An arginine projects from a strand of the target, a DUF2922 domain-containing protein from Anaerococcus, and meets a cluster of acidic side chains on a 94-residue minibinder. The binder pairs a short strand with that target strand and lays its fourth helix across the neighboring surface. All structures and outcomes here are computed rather than measured, so the binding effects, however plausible, remain predictions.

Target sequence: MTKRLKLQFADDKGTKRMISIDNPKEGIDDAGVNQAMDEIIASEALATKDGKVSKKVKAYLENVETQEFNIR

Starting binder: SEKEKKELASEIAKRMLSLAKKGVEIEDEDEEEPLTPLDMAMKFAREQVKAGRKNAEKDAYNLLMKLFGGDIDMLKRILEALKELEKLAPPDNQ

The two are predicted to dock like this:
């Protein structure tokens, strides 16, 4: 099972960019995620072809599990 | 100052490789999307980690100085973004 934190941003035109973090820190809550995303936007280091990202679109934690079926 | 630029580039190189080892990645949402400074740094770092390069930190420093050595404000912005990503990533002893 792999946990991945996904942070999706957008610029003023709606073009999106996503950051993925494997095995994120335990105990992350809404406030911590929002603050980190706000600071990343403020840094202006993340952009699209149309300019710097300016909006938070969504953030979610993804759990990946694999179920193998028996095949003969 | 040139000294400050070199110090920033060295610090960024260390942090981006550390984050790459922890599995931090910027995903391409659009295959035609141009690379931004943070994208370039993280993509380079991920490639170096996957390849097991011994000189990854030195090569990362040289890349940052080549691309951004004339823009100390951009180096500062990249560093700030990496520090925020480190707050979300797992701790690292290295």
């Amino acid at each position: 099972m792999t946990k991945r934190l996904k942070l999706q941003f957008a610029d003023d035109k709606g073009t999106k960019r996503m950051i993925s973090i494997d095995n994120p820190k335990e105990g992350i809550d809404d406030a911590g995620v929002n603050q980190a995303m706000d600071e990343i936007i403020a840094s202006e280091a993340l952009a699209t072809k149309d300019g710097k990202v300016s909006k938070k679109v969504k953030a979610y934690l993804e759990n990946v599990e694999t179920q193998e079926f028996n095949i003969r | 100052s040139e000294k400050e630029k070199k110090e920033l580039a060295s610090e960024i190189a260390k942090r981006m490789l550390s984050l790459a080892k922890k599995g931090v990645e910027i995903e391409d949402e659009d295959e035609e999307e141009p690379l931004t400074p943070l994208d370039m740094a993280m993509k380079f770092a991920r490639e170096q980690v996957k390849a097991g390069r011994k000189n990854a930190e030195k090569d990362a420093y040289n890349l940052l100085m080549k691309l951004f050595g004339g823009d100390i404000d951009m180096l500062k912005r990249i560093l700030e973004a990496l520090k925020e990503l480190e707050k979300l990533a797992p701790p690292d002893n290295q």

Each trial makes a replacement in the reference, the best binder so far, which at first is the starting design.

Problem: What does A89Y do in the loop after the binder's fourth helix?

Solution: Predicted affinity decreases. A89 only grazes target I21 and K25, and with tyrosine the binder cannot be placed reliably. The ring may lack room, but no dependable contacts confirm that.

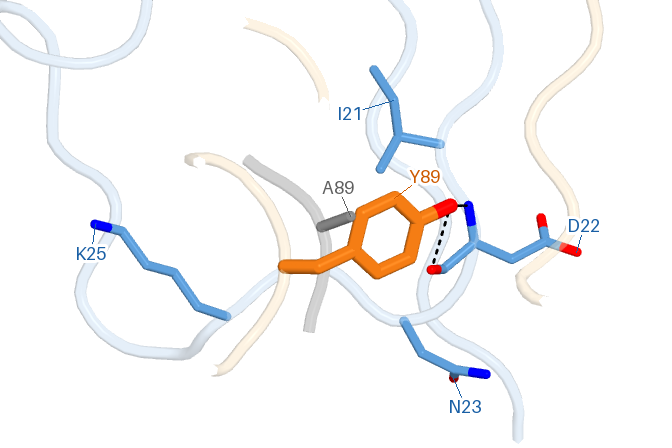
A89Y beside target I21, D22, N23 and K25, with the old side chain gray, the new one orange and target residues blue. Here and below, any dashes link polar atoms that lie close in one sampled model; the text follows the consensus of the predictions, so the two can differ.

Problem: How does L88I, an exchange of isomers in the fourth helix, fare?

Solution: The variant is less likely to bind, by the model. L88 nestles among target L5, I21, I28 and A36, while the isoleucine variant has no trustworthy bound arrangement. Branching near the backbone may suit this pocket or the helix poorly.

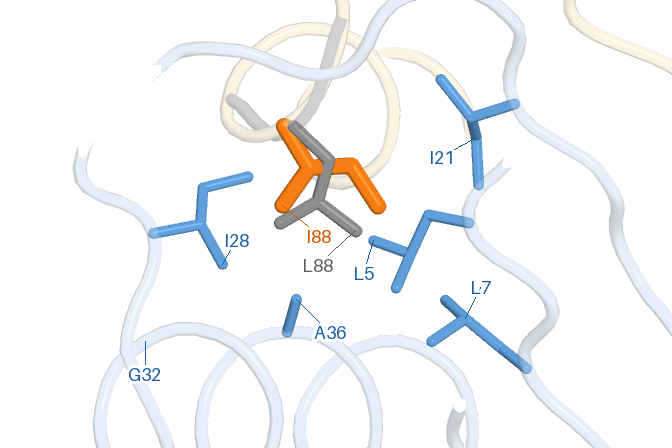
L88I with target L5, L7, I21, I28 and A36.

Problem: What follows from P34W, in the loop before the second helix?

Solution: It is predicted to be tolerated, and the reference stays. Tryptophan keeps proline's contact with target K49 and adds T48, but binder E33 loses its hydrogen bond and salt bridge to K49. Gain and loss may cancel.

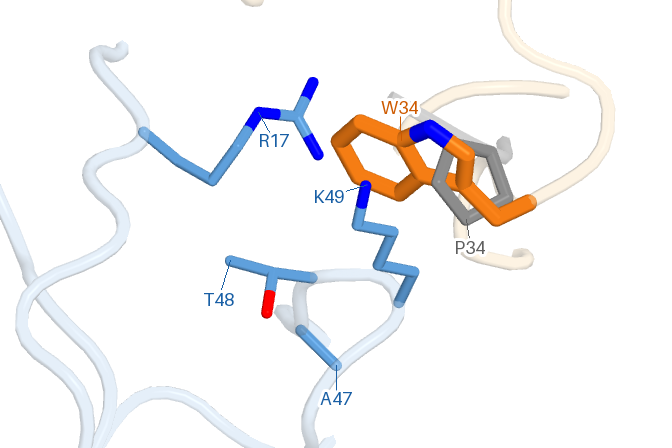
P34W with target R17, A47, T48 and K49.

Problem: What happens when A89E puts a charge just past the fourth helix?

Solution: The modelled interaction gets weaker. Alanine's glancing contact gives way to a complex too uncertain to interpret. Since tyrosine also does worse, this position may prefer a small residue.

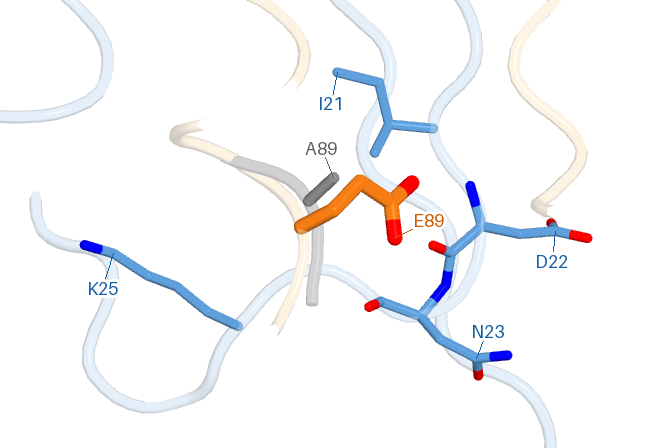
A89E with target I21, D22, N23 and K25.

Problem: Does reversing a charge on the binder's strand, with E25K, matter?

Solution: Predicted affinity is about the same, so E25 stays. Both residues make a backbone hydrogen bond with target S20, which probably explains the tolerance. Lysine also rests against S20, while binder E33 and P34 lose contacts with target K49.

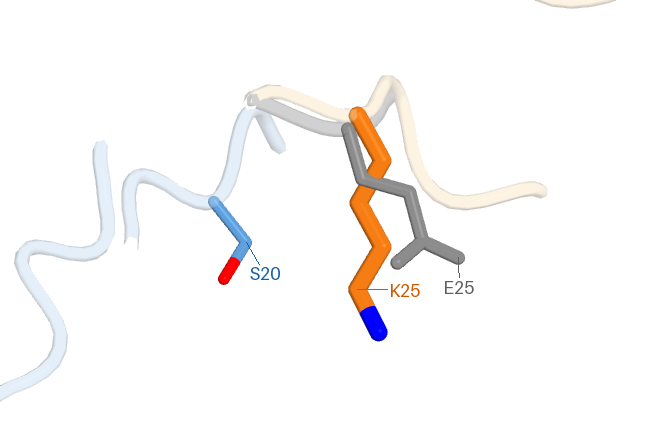
E25K with target S20.

Problem: What does an aromatic ring do in the fourth helix, as L88F?

Solution: The modelled interaction holds steady, and leucine is kept. Phenylalanine occupies the same target pocket and also reaches L7 and V33, while binder E33 loses its hydrogen bond to target K49. The pocket seems to accept extra bulk without rewarding it.

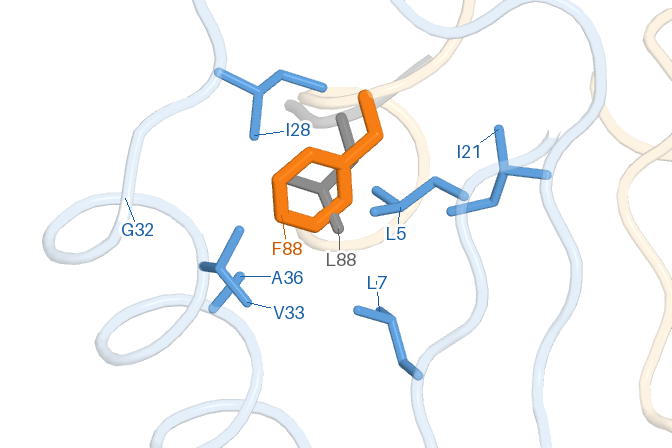
L88F with target L5, L7, I21, I28, V33 and A36.

Problem: How does V24Y fare, just before the binder's strand?

Solution: It is predicted to be damaging. V24 lies against target I21, whereas the tyrosine variant finds no convincing placement. Crowding beside the paired strands is possible, though unconfirmed.

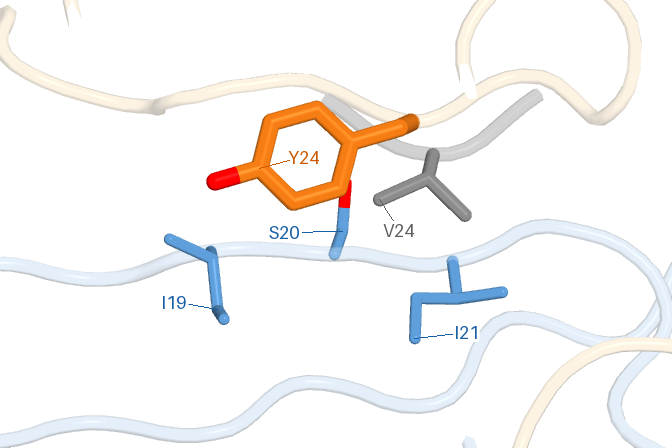
V24Y with target I19, S20 and I21.

Problem: What comes of enlarging an alanine in the fourth helix with A81F?

Solution: Predicted affinity increases greatly, and this variant becomes the reference. Alanine scarcely reaches target I40, S43 and A45, but phenylalanine presses against I19, I40, A45 and L46. The ring probably fills a hydrophobic hollow, shielding it from water. Nearby, binder M74 gains contact with target A45, while binder E84 and L85 lose touch with target I40.

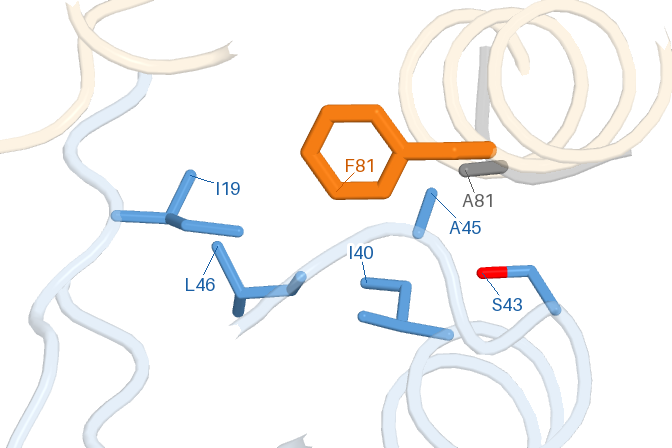
A81F with target I19, I40, S43, A45 and L46.

Problem: With F81 in place, what does M74S do earlier in that helix?

Solution: Predicted affinity hardly moves, and the reference keeps methionine. Serine gives up the contact with target A45 and makes no lasting one of its own, suggesting that this contact contributes little.

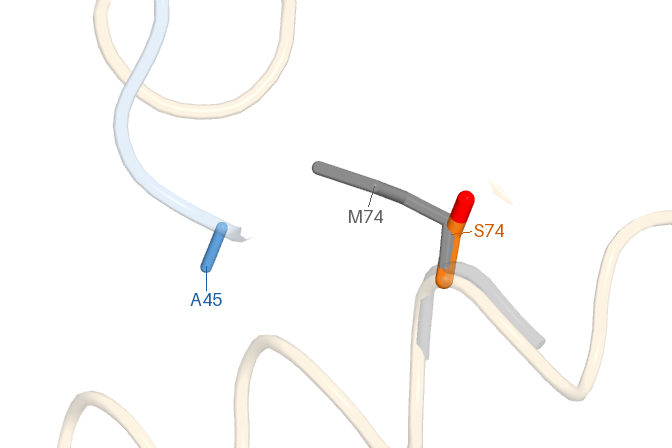
M74S with target A45.

Problem: What if R77I trades a charge in the fourth helix for a hydrophobic side chain?

Solution: Predicted affinity is lower. R77 lies along target E44 and A45 and forms a salt bridge with E44, while isoleucine retains only A45. The missing charge pair is a likely cause, although binder F81 also loses contact with target L46.

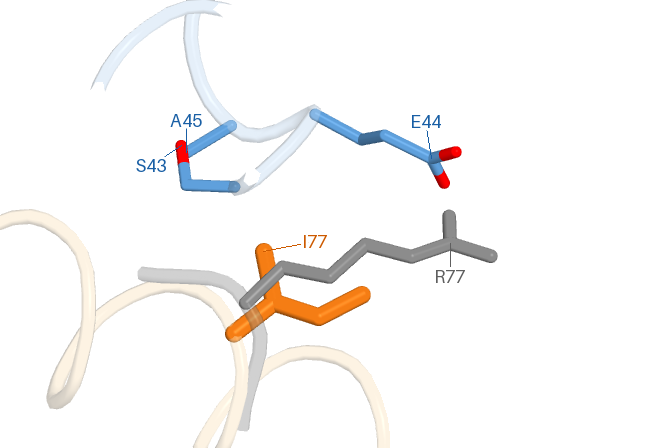
R77I with target S43, E44 and A45.

Problem: How does E84A, further along the same helix, compare?

Solution: The modelled interaction gets stronger, making A81F/E84A the reference. E84 sits close to target E39, so removing its negative charge plausibly relieves repulsion. Alanine touches target E39 and I40, and binder L85 regains I40. Elsewhere, binder K22 gains a backbone hydrogen bond with target D22, while binder E33 loses its salt bridge with target R17.

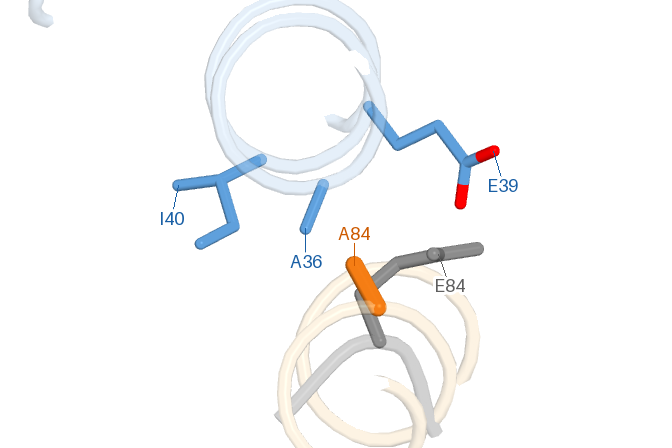
E84A with target A36, E39 and I40.

Problem: What is the effect of F81I, which puts a branched chain in place of the ring?

Solution: Predicted affinity decreases. Isoleucine still meets target I40 and A45 but no longer reaches I19, and binder A84 loses target I40. Hydrophobic character alone seems insufficient here without the ring's reach.

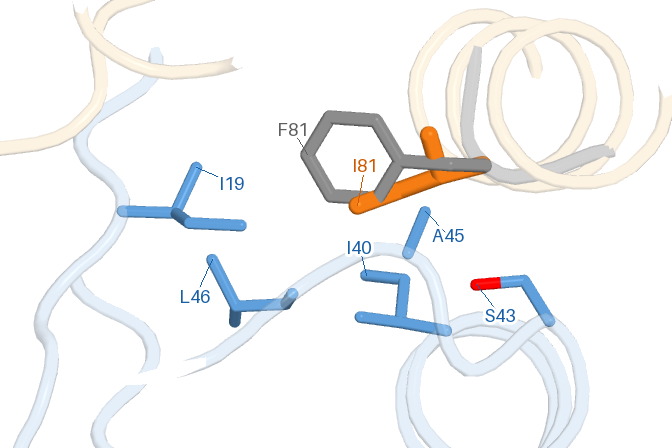
F81I with target I19, I40, S43, A45 and L46.

Problem: And what of an acid at that position, F81E?

Solution: This variant is far less likely to bind, by the model. Like isoleucine, glutamate keeps target I40 and A45 and loses I19. The larger penalty therefore probably reflects chemistry, since a carboxylate must shed water to sit against a hydrophobic surface.

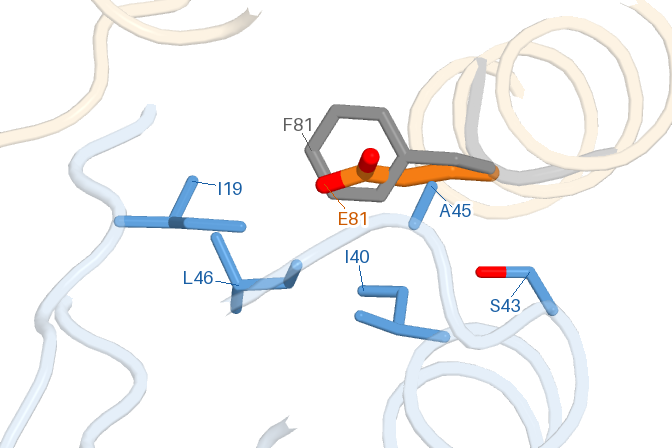
F81E with target I19, I40, S43, A45 and L46.

Problem: What does L38E do in the binder's second helix?

Solution: The modelled interaction gets much weaker. Leucine rests on target A45, which glutamate merely brushes, and binder E27 loses packing against target K6 and M18. A regained salt bridge between binder D28 and target R17 does not compensate. The patch around A45 appears to want nonpolar cover.

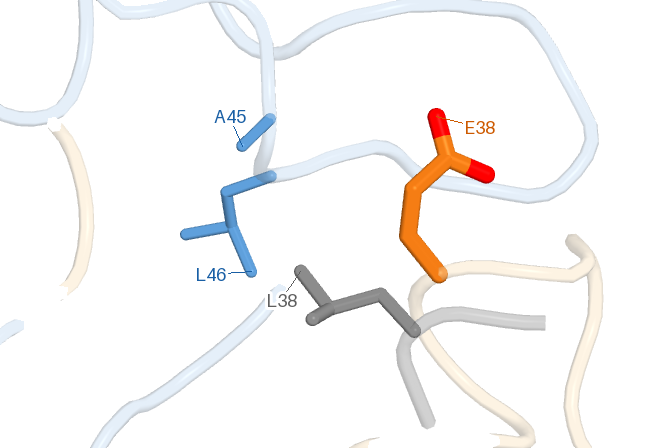
L38E with target A45 and L46.

Problem: How does shortening a side chain in the fourth helix, with L88A, turn out?

Solution: Predicted affinity is lower. The backbone hydrogen bond with target K25 survives, but leucine's contacts with L5, L7, I21, I28 and A36 all vanish. Taken with isoleucine and phenylalanine, this suggests that the pocket needs both sufficient size and a suitable shape.

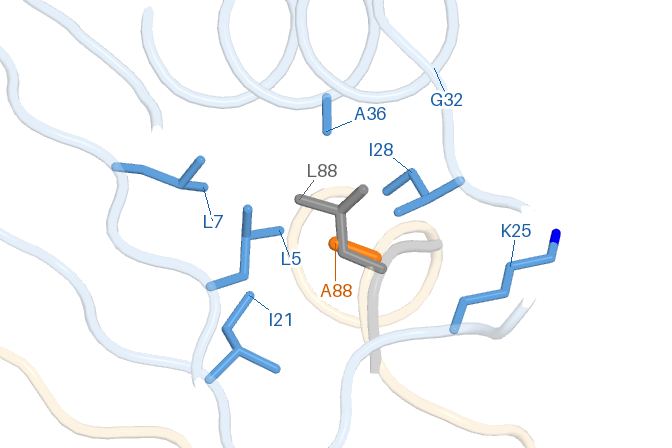
L88A with target L5, L7, I21, K25, I28 and A36.

Problem: What happens with a positive charge in the second helix, L38R?

Solution: The replacement is predicted to be severely damaging. Arginine keeps leucine's contact with target A45 and adds a hydrogen bond to its backbone, but binder M74 and R77 both lose their hold on A45. With either charge faring so poorly, position 38 probably needs a hydrophobic residue.

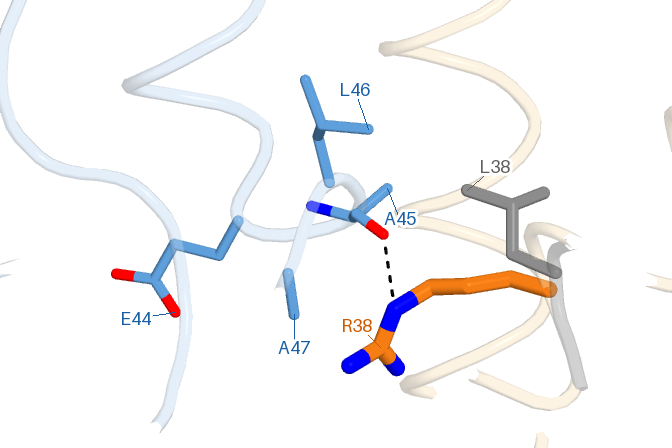
L38R with target E44, A45, L46 and A47.

Problem: What does the charge reversal D28K do in the loop after the binder's strand?

Solution: Predicted affinity is higher, and the replacement joins the reference. D28 has no persistent target contact in the preceding reference, whereas lysine lies against target R17. Binder I26 also regains packing on R17 and binder E33 its salt bridge there, though binder E27 and E29 lose some packing on the target strand. Direct charge attraction cannot explain a lysine helping beside an arginine. It may instead settle the very acidic binder loop into a better arrangement.

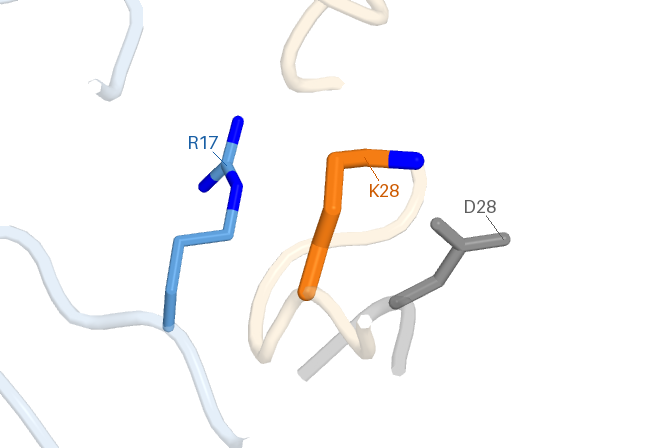
D28K with target R17.

The best design overall is D28K/A81F/E84A, with a confidently modelled interface and a predicted affinity far higher than that of the start.

Final binder: SEKEKKELASEIAKRMLSLAKKGVEIEKEDEEEPLTPLDMAMKFAREQVKAGRKNAEKDAYNLLMKLFGGDIDMLKRILEFLKALEKLAPPDNQ

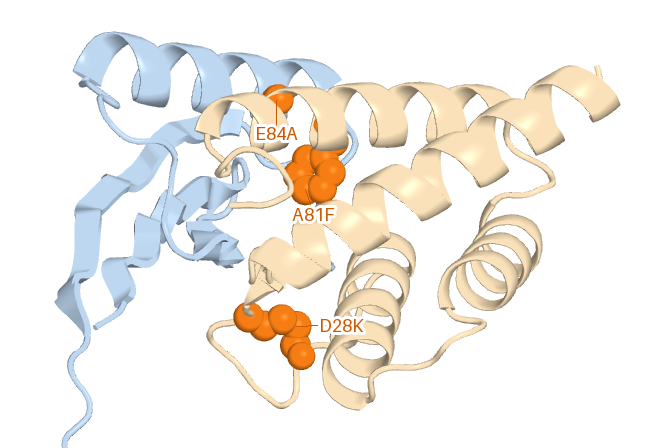
The whole final complex, with the target pale blue, the binder pale orange and the side chains of D28K/A81F/E84A as orange spheres.

Against this target, the predictions favor well-fitted hydrophobic side chains at three binder positions. Position 81 does best with phenylalanine, spanning target I19, I40, A45 and L46. Position 38 wants leucine over target A45 and L46, and position 88 takes leucine or phenylalanine in the pocket lined by target L5, I21, I28 and A36.

Around these anchors, the favored design pairs its backbone with target M18, S20 and D22, keeps arginine at 77 for target E44, and places alanine at 84 beside target E39. It meets target R17 with binder E33 and D39, with lysine at 28 alongside. Binder positions 25, 34 and 74 appear more forgiving. The predictions argue most strongly against a charge at 38 or an acid at 81, and also against an acid at 84, alanine or isoleucine at 81 or 88, isoleucine at 77, and larger residues such as tyrosine at 24 or 89.